# Shaping a nanobody against a nucleotidyltransferase domain

The target is a polymerase beta nucleotidyltransferase domain-containing protein from the Rhizobium/Agrobacterium group, possibly just one domain of it.

Target sequence: MNITDKQLADIRAWAAQNPLITSVQLFGSRVRGTARADSDLDVAIGAGFGEDALQTWIIHKGTWEAELRALTGLVVNVDLYHPTLAAHVRGYVEECGFEVYRQSVTGEKGA

Starting nanobody (VHH): QVQLQESGGGLVQAGGSLRLSCAASGNISRLYIMGWYRQAPGKEREFVAAILDDGIAAYADSVKGRFTISRDNAKNTVYLQMNSLKPEDTAVYYCASVNNDYWGQGTQVTVSS

Predicted complex (target, then binder):
Amino acid sequence: MNITDKQLADIRAWAAQNPLITSVQLFGSRVRGTARADSDLDVAIGAGFGEDALQTWIIHKGTWEAELRALTGLVVNVDLYHPTLAAHVRGYVEECGFEVYRQSVTGEKGA
Amino acid sequence: QVQLQESGGGLVQAGGSLRLSCAASGNISRLYIMGWYRQAPGKEREFVAAILDDGIAAYADSVKGRFTISRDNAKNTVYLQMNSLKPEDTAVYYCASVNNDYWGQGTQVTVSS
């Protein structure tokens, strides 16, 4: 992959601090190893599991691209990931993606 | 590489309706999230509506219940049905590929009181 270990660690830490983000996966040429030096970083971000995830993603996409660009030094293109919607991106990510972060759901809520 | 062509704008009285269309051409294989934005004079461009390739839509609060976005994937065309129009809806409306940052040239919508 055309991504450094530091870039991966920084992305993971960034995602873990935002409760709106449920997953981060990389895809595209940098994952396939076919990237040029000026290629975008393609990032699929999950923003929840319900129907409101699309609106959350739309509101925050631009901010997330800017923050990830500051972290990585790359031009970032954020795409939508959703476990039951956006079937086209989900198919690419599930076959050819690299998972950087997934929000833990290990604790059932005590309340 | 991708061209987005808006149509259907015009002048309409308050309470009226318009339907905008956006035809996509070129390398259209990655147009998964299509949307409409608008920009009034002296204001920043704002989100109006977006739709996924499977038909799920999201709307800005200011247009919910009045505007409906739809798409025809066979024709690579996105529509915005605008009902109960208000003078505050007056703007240039832009079609966009939200996930790829492609933009149309815009179509003027003017709502007279």

The site on the target includes a helical stretch bearing E51, L54, Q55, W57, I58 and K61, the strand residues N77, D79 and L80, a loop from T84 to A87, and the helical residues H88, V89, R90 and Y92. Numbering runs sequentially along each chain and follows no antibody scheme. All structures and binding outcomes here are computed, not measured.

Each variant is made from, and compared with, the best design so far, called the baseline.

## I33F/Y59Q/V98M

Binder I33 rests on target W57 and L80, binder V98 on target W57 and K61, and binder Y59 grazes target Q55. What does I33F/Y59Q/V98M do?

Prediction: The variant ranks far lower. No reliable complex emerges, so contacts cannot explain why, though two larger side chains may crowd target W57.

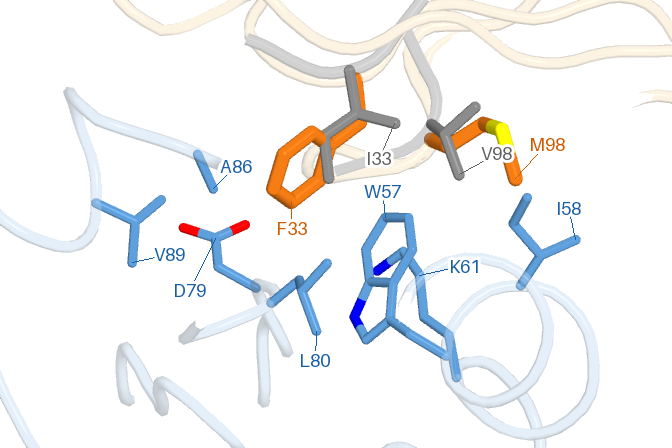
I33F and V98M near target W57, K61 and L80, with old side chains gray, new ones orange and target residues blue. Only one of the repeated predictions is pictured each time, with dashes for its possible hydrogen bonds; the discussion ignores those that don't recur across predictions.

## I56L/V98L/D101S

Binder I56 lies against target E51 and L85, binder V98 meets target W57 and K61, and binder D101 has no lasting contact. How does I56L/V98L/D101S fare?

Prediction: It is expected to help, and becomes the baseline. Binder L56 keeps the same partners, L98 retains only target W57, and S101 stays free. Binder D54 gains target L85, while binder I33 loses target L80. These small shifts do not clearly explain the gain.

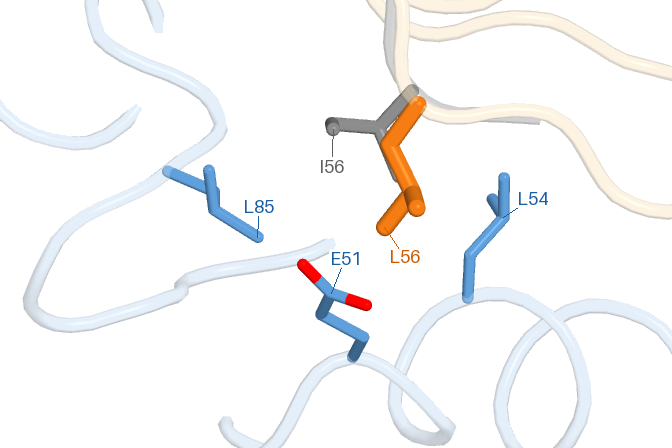
I56L beside target E51, L54 and L85.

## L52A/L56F/A57D

Binder L52 leans on target L54, which binder A57 only brushes, and binder L56 touches target E51 and L85. Does L52A/L56F/A57D help or hurt?

Prediction: This combination ranks lower. Binder F56 adds target L54 and D57 remains peripheral, but A52 makes no steady contact, and binder D54 loses target L85. The added ring may not make up for the lost leucine.

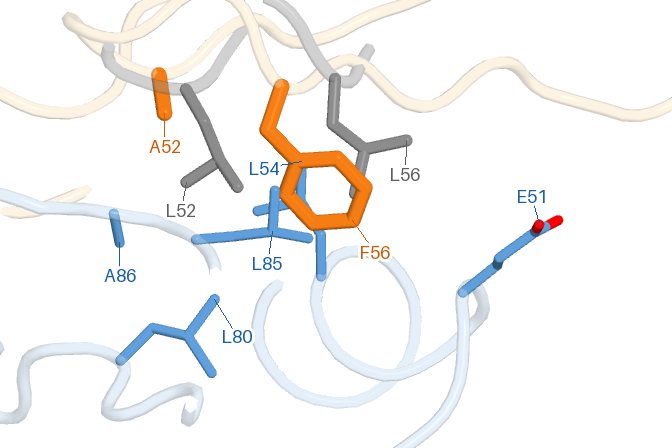
L56F and L52A near target E51, L54, L80 and L85.

## Y32Q/D54L/N99S

Binder Y32 sits against target H88 and V89. Binder D54 touches target L85 and hydrogen-bonds to the backbone of target A86 and A87, while binder N99 touches target W57 and hydrogen-bonds to target D79. What follows from Y32Q/D54L/N99S?

Prediction: The variant ranks far higher, and all three replacements carry forward. Binder Q32 hydrogen-bonds to target D79 and the backbone of target L80, H88 and V89. Binder L54 covers target L85, A86 and A87, and S99 keeps the bond to target D79. Nearby, binder S29 bonds to target Y92, and binder R30 reaches target F27 and D42.

Glutamine can both donate and accept hydrogen bonds, which probably suits the exposed backbone, while leucine matches the loop's nonpolar side chains. The credit cannot be assigned to any one replacement.

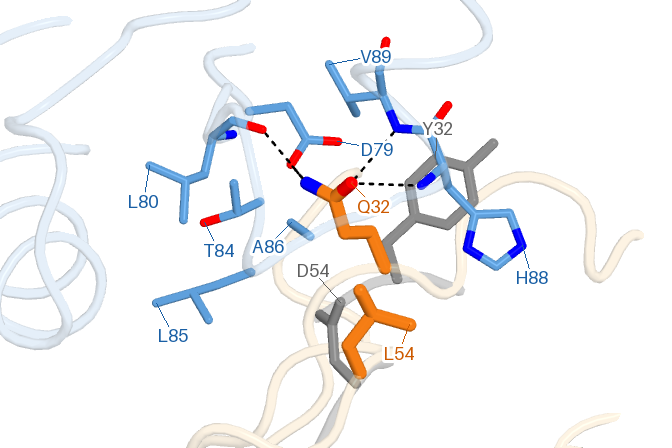
Y32Q and D54L with target D79, L80, L85, A86, H88 and V89.

## L52P/L54Y/Y59L

Binder L52 now nestles among target L54, L80, L85 and A86. Binder L54 covers target L85 to A87, and binder Y59 skims target Q55. Where does L52P/L54Y/Y59L rank?

Prediction: It ranks much lower, with no dependable binding arrangement to inspect. Proline may distort CDR2, or tyrosine may be too bulky for the target loop.

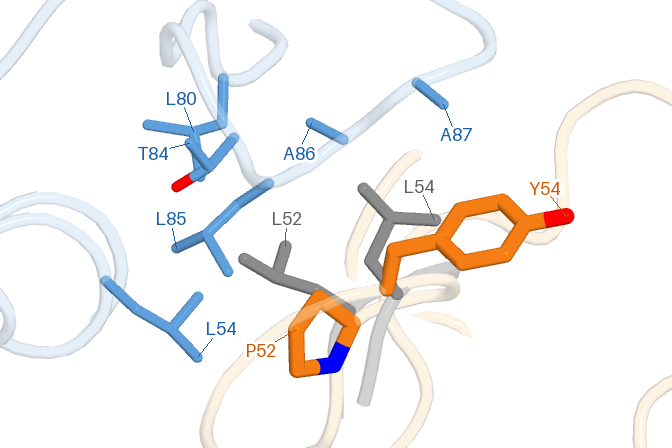
L54Y and L52P near target L54, L80 and the T84 to A87 loop.

## R30E/A57L/S99D

Binder R30 touches target F27 and forms salt bridges with target D42 and D79. Binder S99 also bonds to target D79, and binder A57 brushes target L54. What is the effect of R30E/A57L/S99D?

Prediction: It is predicted to be very harmful. Binder E30 and D99 have no lasting contacts, L57 remains marginal, and Q32 loses its bonds to target D79 and L80. The target's aspartates probably repel the new negative charges.

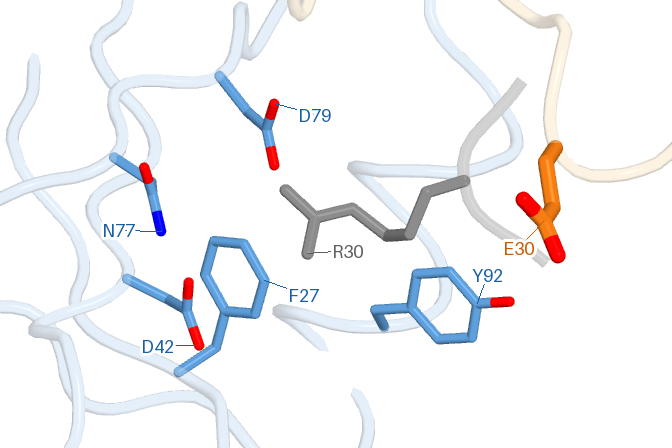
R30E near target F27, D42 and D79.

## R30N

Binder R30 still lies on target F27 and pairs with target D42 and D79. What happens when R30N alone puts a short, neutral amide there?

Prediction: The variant ranks higher and becomes the baseline. Binder N30 hydrogen-bonds to target D79 and settles against target H88 and Y92. The backbone of binder S29 gains a bond to target H88, although binder D53 gives up some contact. A compact polar fit seems to be worth more here than salt bridges from a long, flexible side chain.

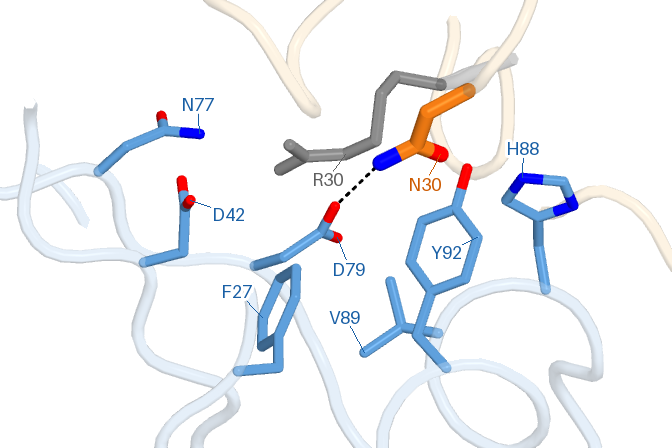
R30N among target F27, D42, D79, H88 and Y92.

## I33L/A58W/S99K

Binder I33 contacts target W57, binder A58 sits against target L54 and Q55, and binder S99 hydrogen-bonds to target N77 and D79. How does the site receive I33L/A58W/S99K?

Prediction: These replacements are expected to hurt badly. The nanobody cannot be placed with confidence, so the cause is uncertain. Tryptophan and lysine may need more room than alanine and serine leave.

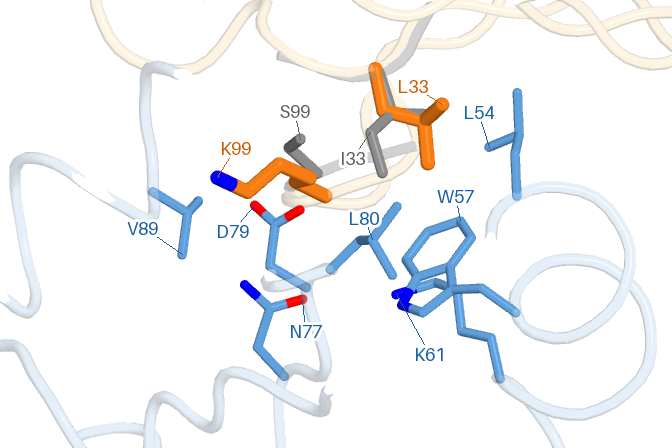
S99K and I33L laid onto the baseline's pose, near target W57, N77 and D79.

## L52I/L56I/Y59F

Binder L52 touches target L54, L80, L85 and A86, binder L56 meets target E51, and binder Y59 grazes target Q55. What comes of L52I/L56I/Y59F?

Prediction: The variant ranks far lower, despite its conservative chemistry. Binder I52 misses target L80, I56 adds target L85, and F59 stays marginal. Binder N30, D53 and L54 lose packing against target Y92, A87 and A86, respectively. Isoleucine branches closer to the backbone than leucine, which may shift how CDR2 sits.

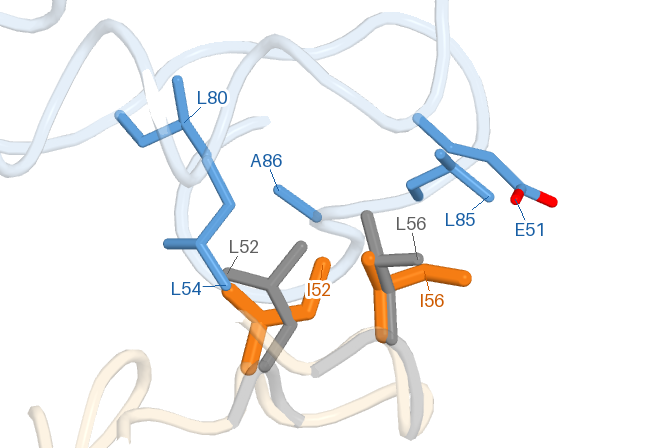
L52I and L56I beside target E51, L54, L80, L85 and A86.

## L54S/L56P/L98G

Binder L54 spans target L85 to A87, and binder L56 contacts target E51. Binder L98 rests on target W57, with its backbone bonded to target K61. Does L54S/L56P/L98G change the ranking?

Prediction: It ranks much lower. Binder S54 bonds to the backbone of target L85, P56 touches that same residue, and G98 loses steady contact. Several CDR1 hydrogen bonds also disappear. Lost nonpolar surface and altered backbone flexibility are both plausible causes.

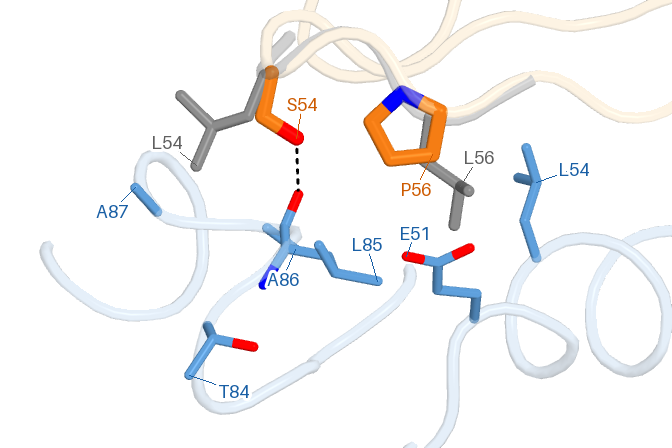
L54S and L56P near target E51, L85, A86 and A87.

## L54V

The leucine at binder position 54 lies across target L85, A86 and A87. How does L54V, one carbon smaller, compare?

Prediction: This single replacement is predicted to be very harmful. Valine reaches only target L85. Binder L52 also loses target A86, and binder S29 and N30 lose target Y92. Being hydrophobic is apparently not enough: leucine's reach may help seat both CDR1 and CDR2.

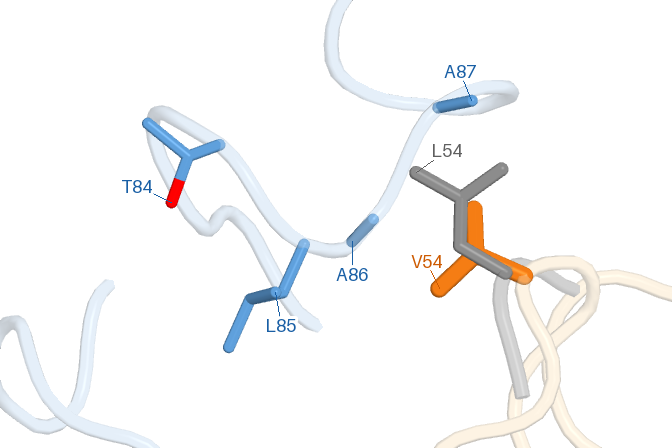
L54V beside target T84, L85, A86 and A87.

## N30R/A57K/S99N

Binder N30 engages target D79, H88 and Y92, binder A57 skims target L54, and binder S99 bonds to target N77 and D79. What does N30R/A57K/S99N bring?

Prediction: It is expected to hurt greatly. Binder R30 forms a salt bridge with target D42, N99 contacts target W57 and D79, and K57 stays peripheral. Binder Q32 loses its hold on target H88. Undoing R30N probably accounts for part of the drop, but the other replacements may contribute.

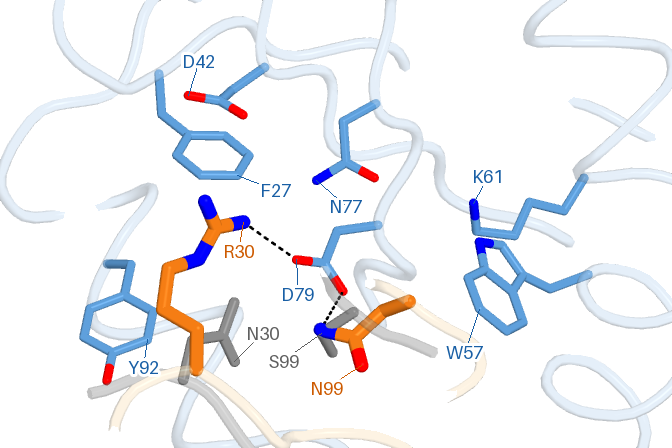
N30R and S99N near target D42, W57, N77, D79 and Y92.

## D53E

Binder D53 hydrogen-bonds to the backbone of target A87 and H88 and lies against that alanine. D53E keeps the charge and adds a carbon. Where does it land?

Prediction: The variant ranks far lower. Binder E53 merely grazes target H88, binder L52 and L54 lose target A86, and binder N30 loses target Y92. Backbone hydrogen bonds demand precise geometry, and glutamate is probably too long to provide it.

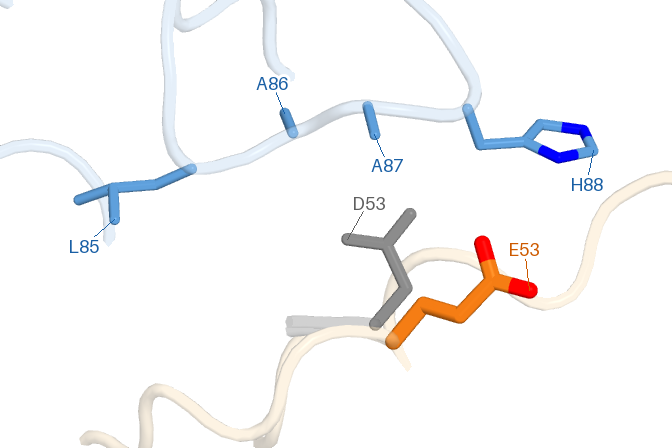
D53E beside target L85, A86, A87 and H88.

## I51F/D53Y/L98N

Binder I51 brushes target L54, binder D53 bonds to target A87 and H88, and binder L98 contacts target W57 and K61. How does I51F/D53Y/L98N perform?

Prediction: The set is predicted to be strongly harmful and yields no trustworthy complex. Losing the aspartate is a plausible cause, given D53E, but its share cannot be separated from the others.

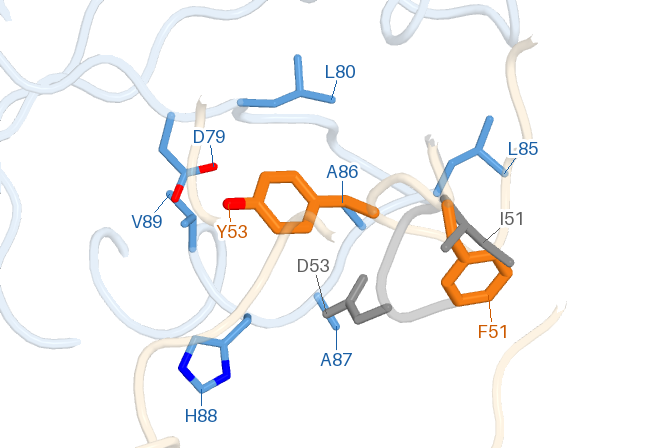
D53Y and I51F laid onto the baseline's pose, near target L85, A86, A87 and H88.

## I51V

Binder I51 makes only glancing contact with target L54. What does shortening it through I51V do?

Prediction: The replacement is predicted to be harmless, but it ranks about the same and is not kept. Binder V51 has no steady contact, while binder L56 picks up target L85. The removed carbon probably contributes little to the interface.

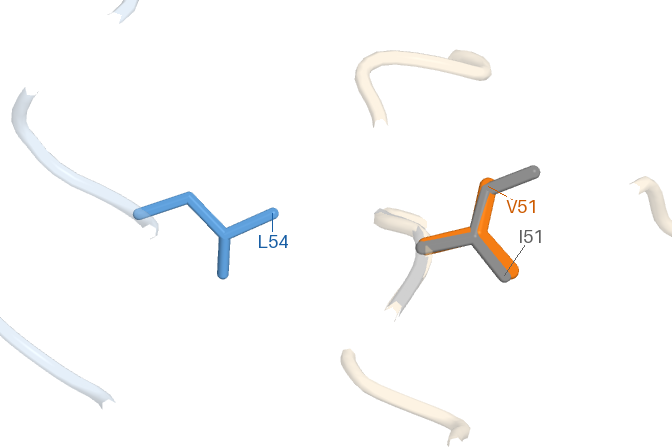
I51V near target L54.

## N100D

Binder N100 lightly touches target N77. Does the negative charge introduced by N100D matter?

Prediction: The ranking is essentially unchanged, and the baseline stays. Binder D100 still only grazes target N77, probably too far out for its charge to count.

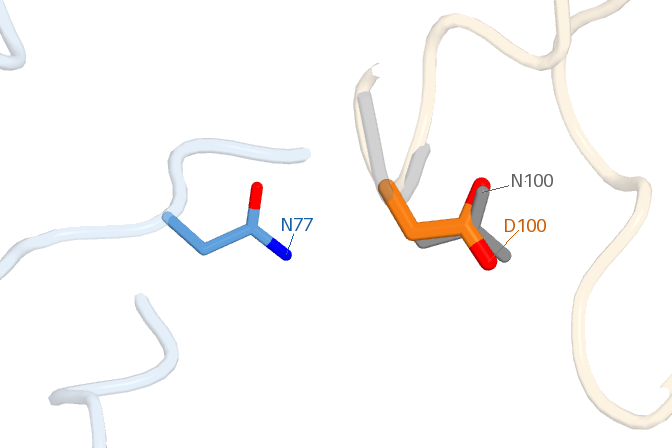
N100D near target N77.

## What the target wants from a binder

The best design overall carries R30N/Y32Q/D54L/I56L/V98L/N99S/D101S. It ranks far higher than the start, and its interface is predicted with confidence.

Final sequence: QVQLQESGGGLVQAGGSLRLSCAASGNISNLQIMGWYRQAPGKEREFVAAILDLGLAAYADSVKGRFTISRDNAKNTVYLQMNSLKPEDTAVYYCASLSNSYWGQGTQVTVSS

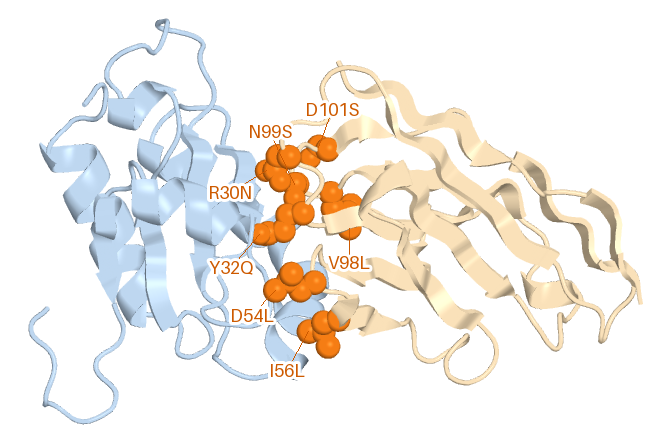
The whole final complex, with the target pale blue, the binder pale orange and side chains that differ from the start as orange spheres.

Around target D79, the predictions favor neutral hydrogen-bonding side chains: binder N30, Q32 and S99. Of these, only N30 is supported by a replacement made alone.

Along target L85 to H88, they favor an exact shape in CDR2. Binder D53 bonds to the backbone, flanked by leucines at 52 and 54 that cover nonpolar surface. The evidence is clearest at 53 and 54, where a difference of one carbon is expected to hurt greatly. On the target's helical stretch, binder I33 and L98 cover target W57, binder F47 and A50 meet target I58, binder L56 touches target E51, and the small binder A58 fits against target L54 and Q55.

The predictions argue against lengthening binder position 53 or shortening 54. Less directly, because the replacements come in groups, they disfavor acids at 30 and 99, extra bulk at 33 and 58, proline in CDR2, and giving up leucine at 52 or 98. Conservative replacements at the peripheral binder positions 51 and 100 appear harmless but offer no predicted gain.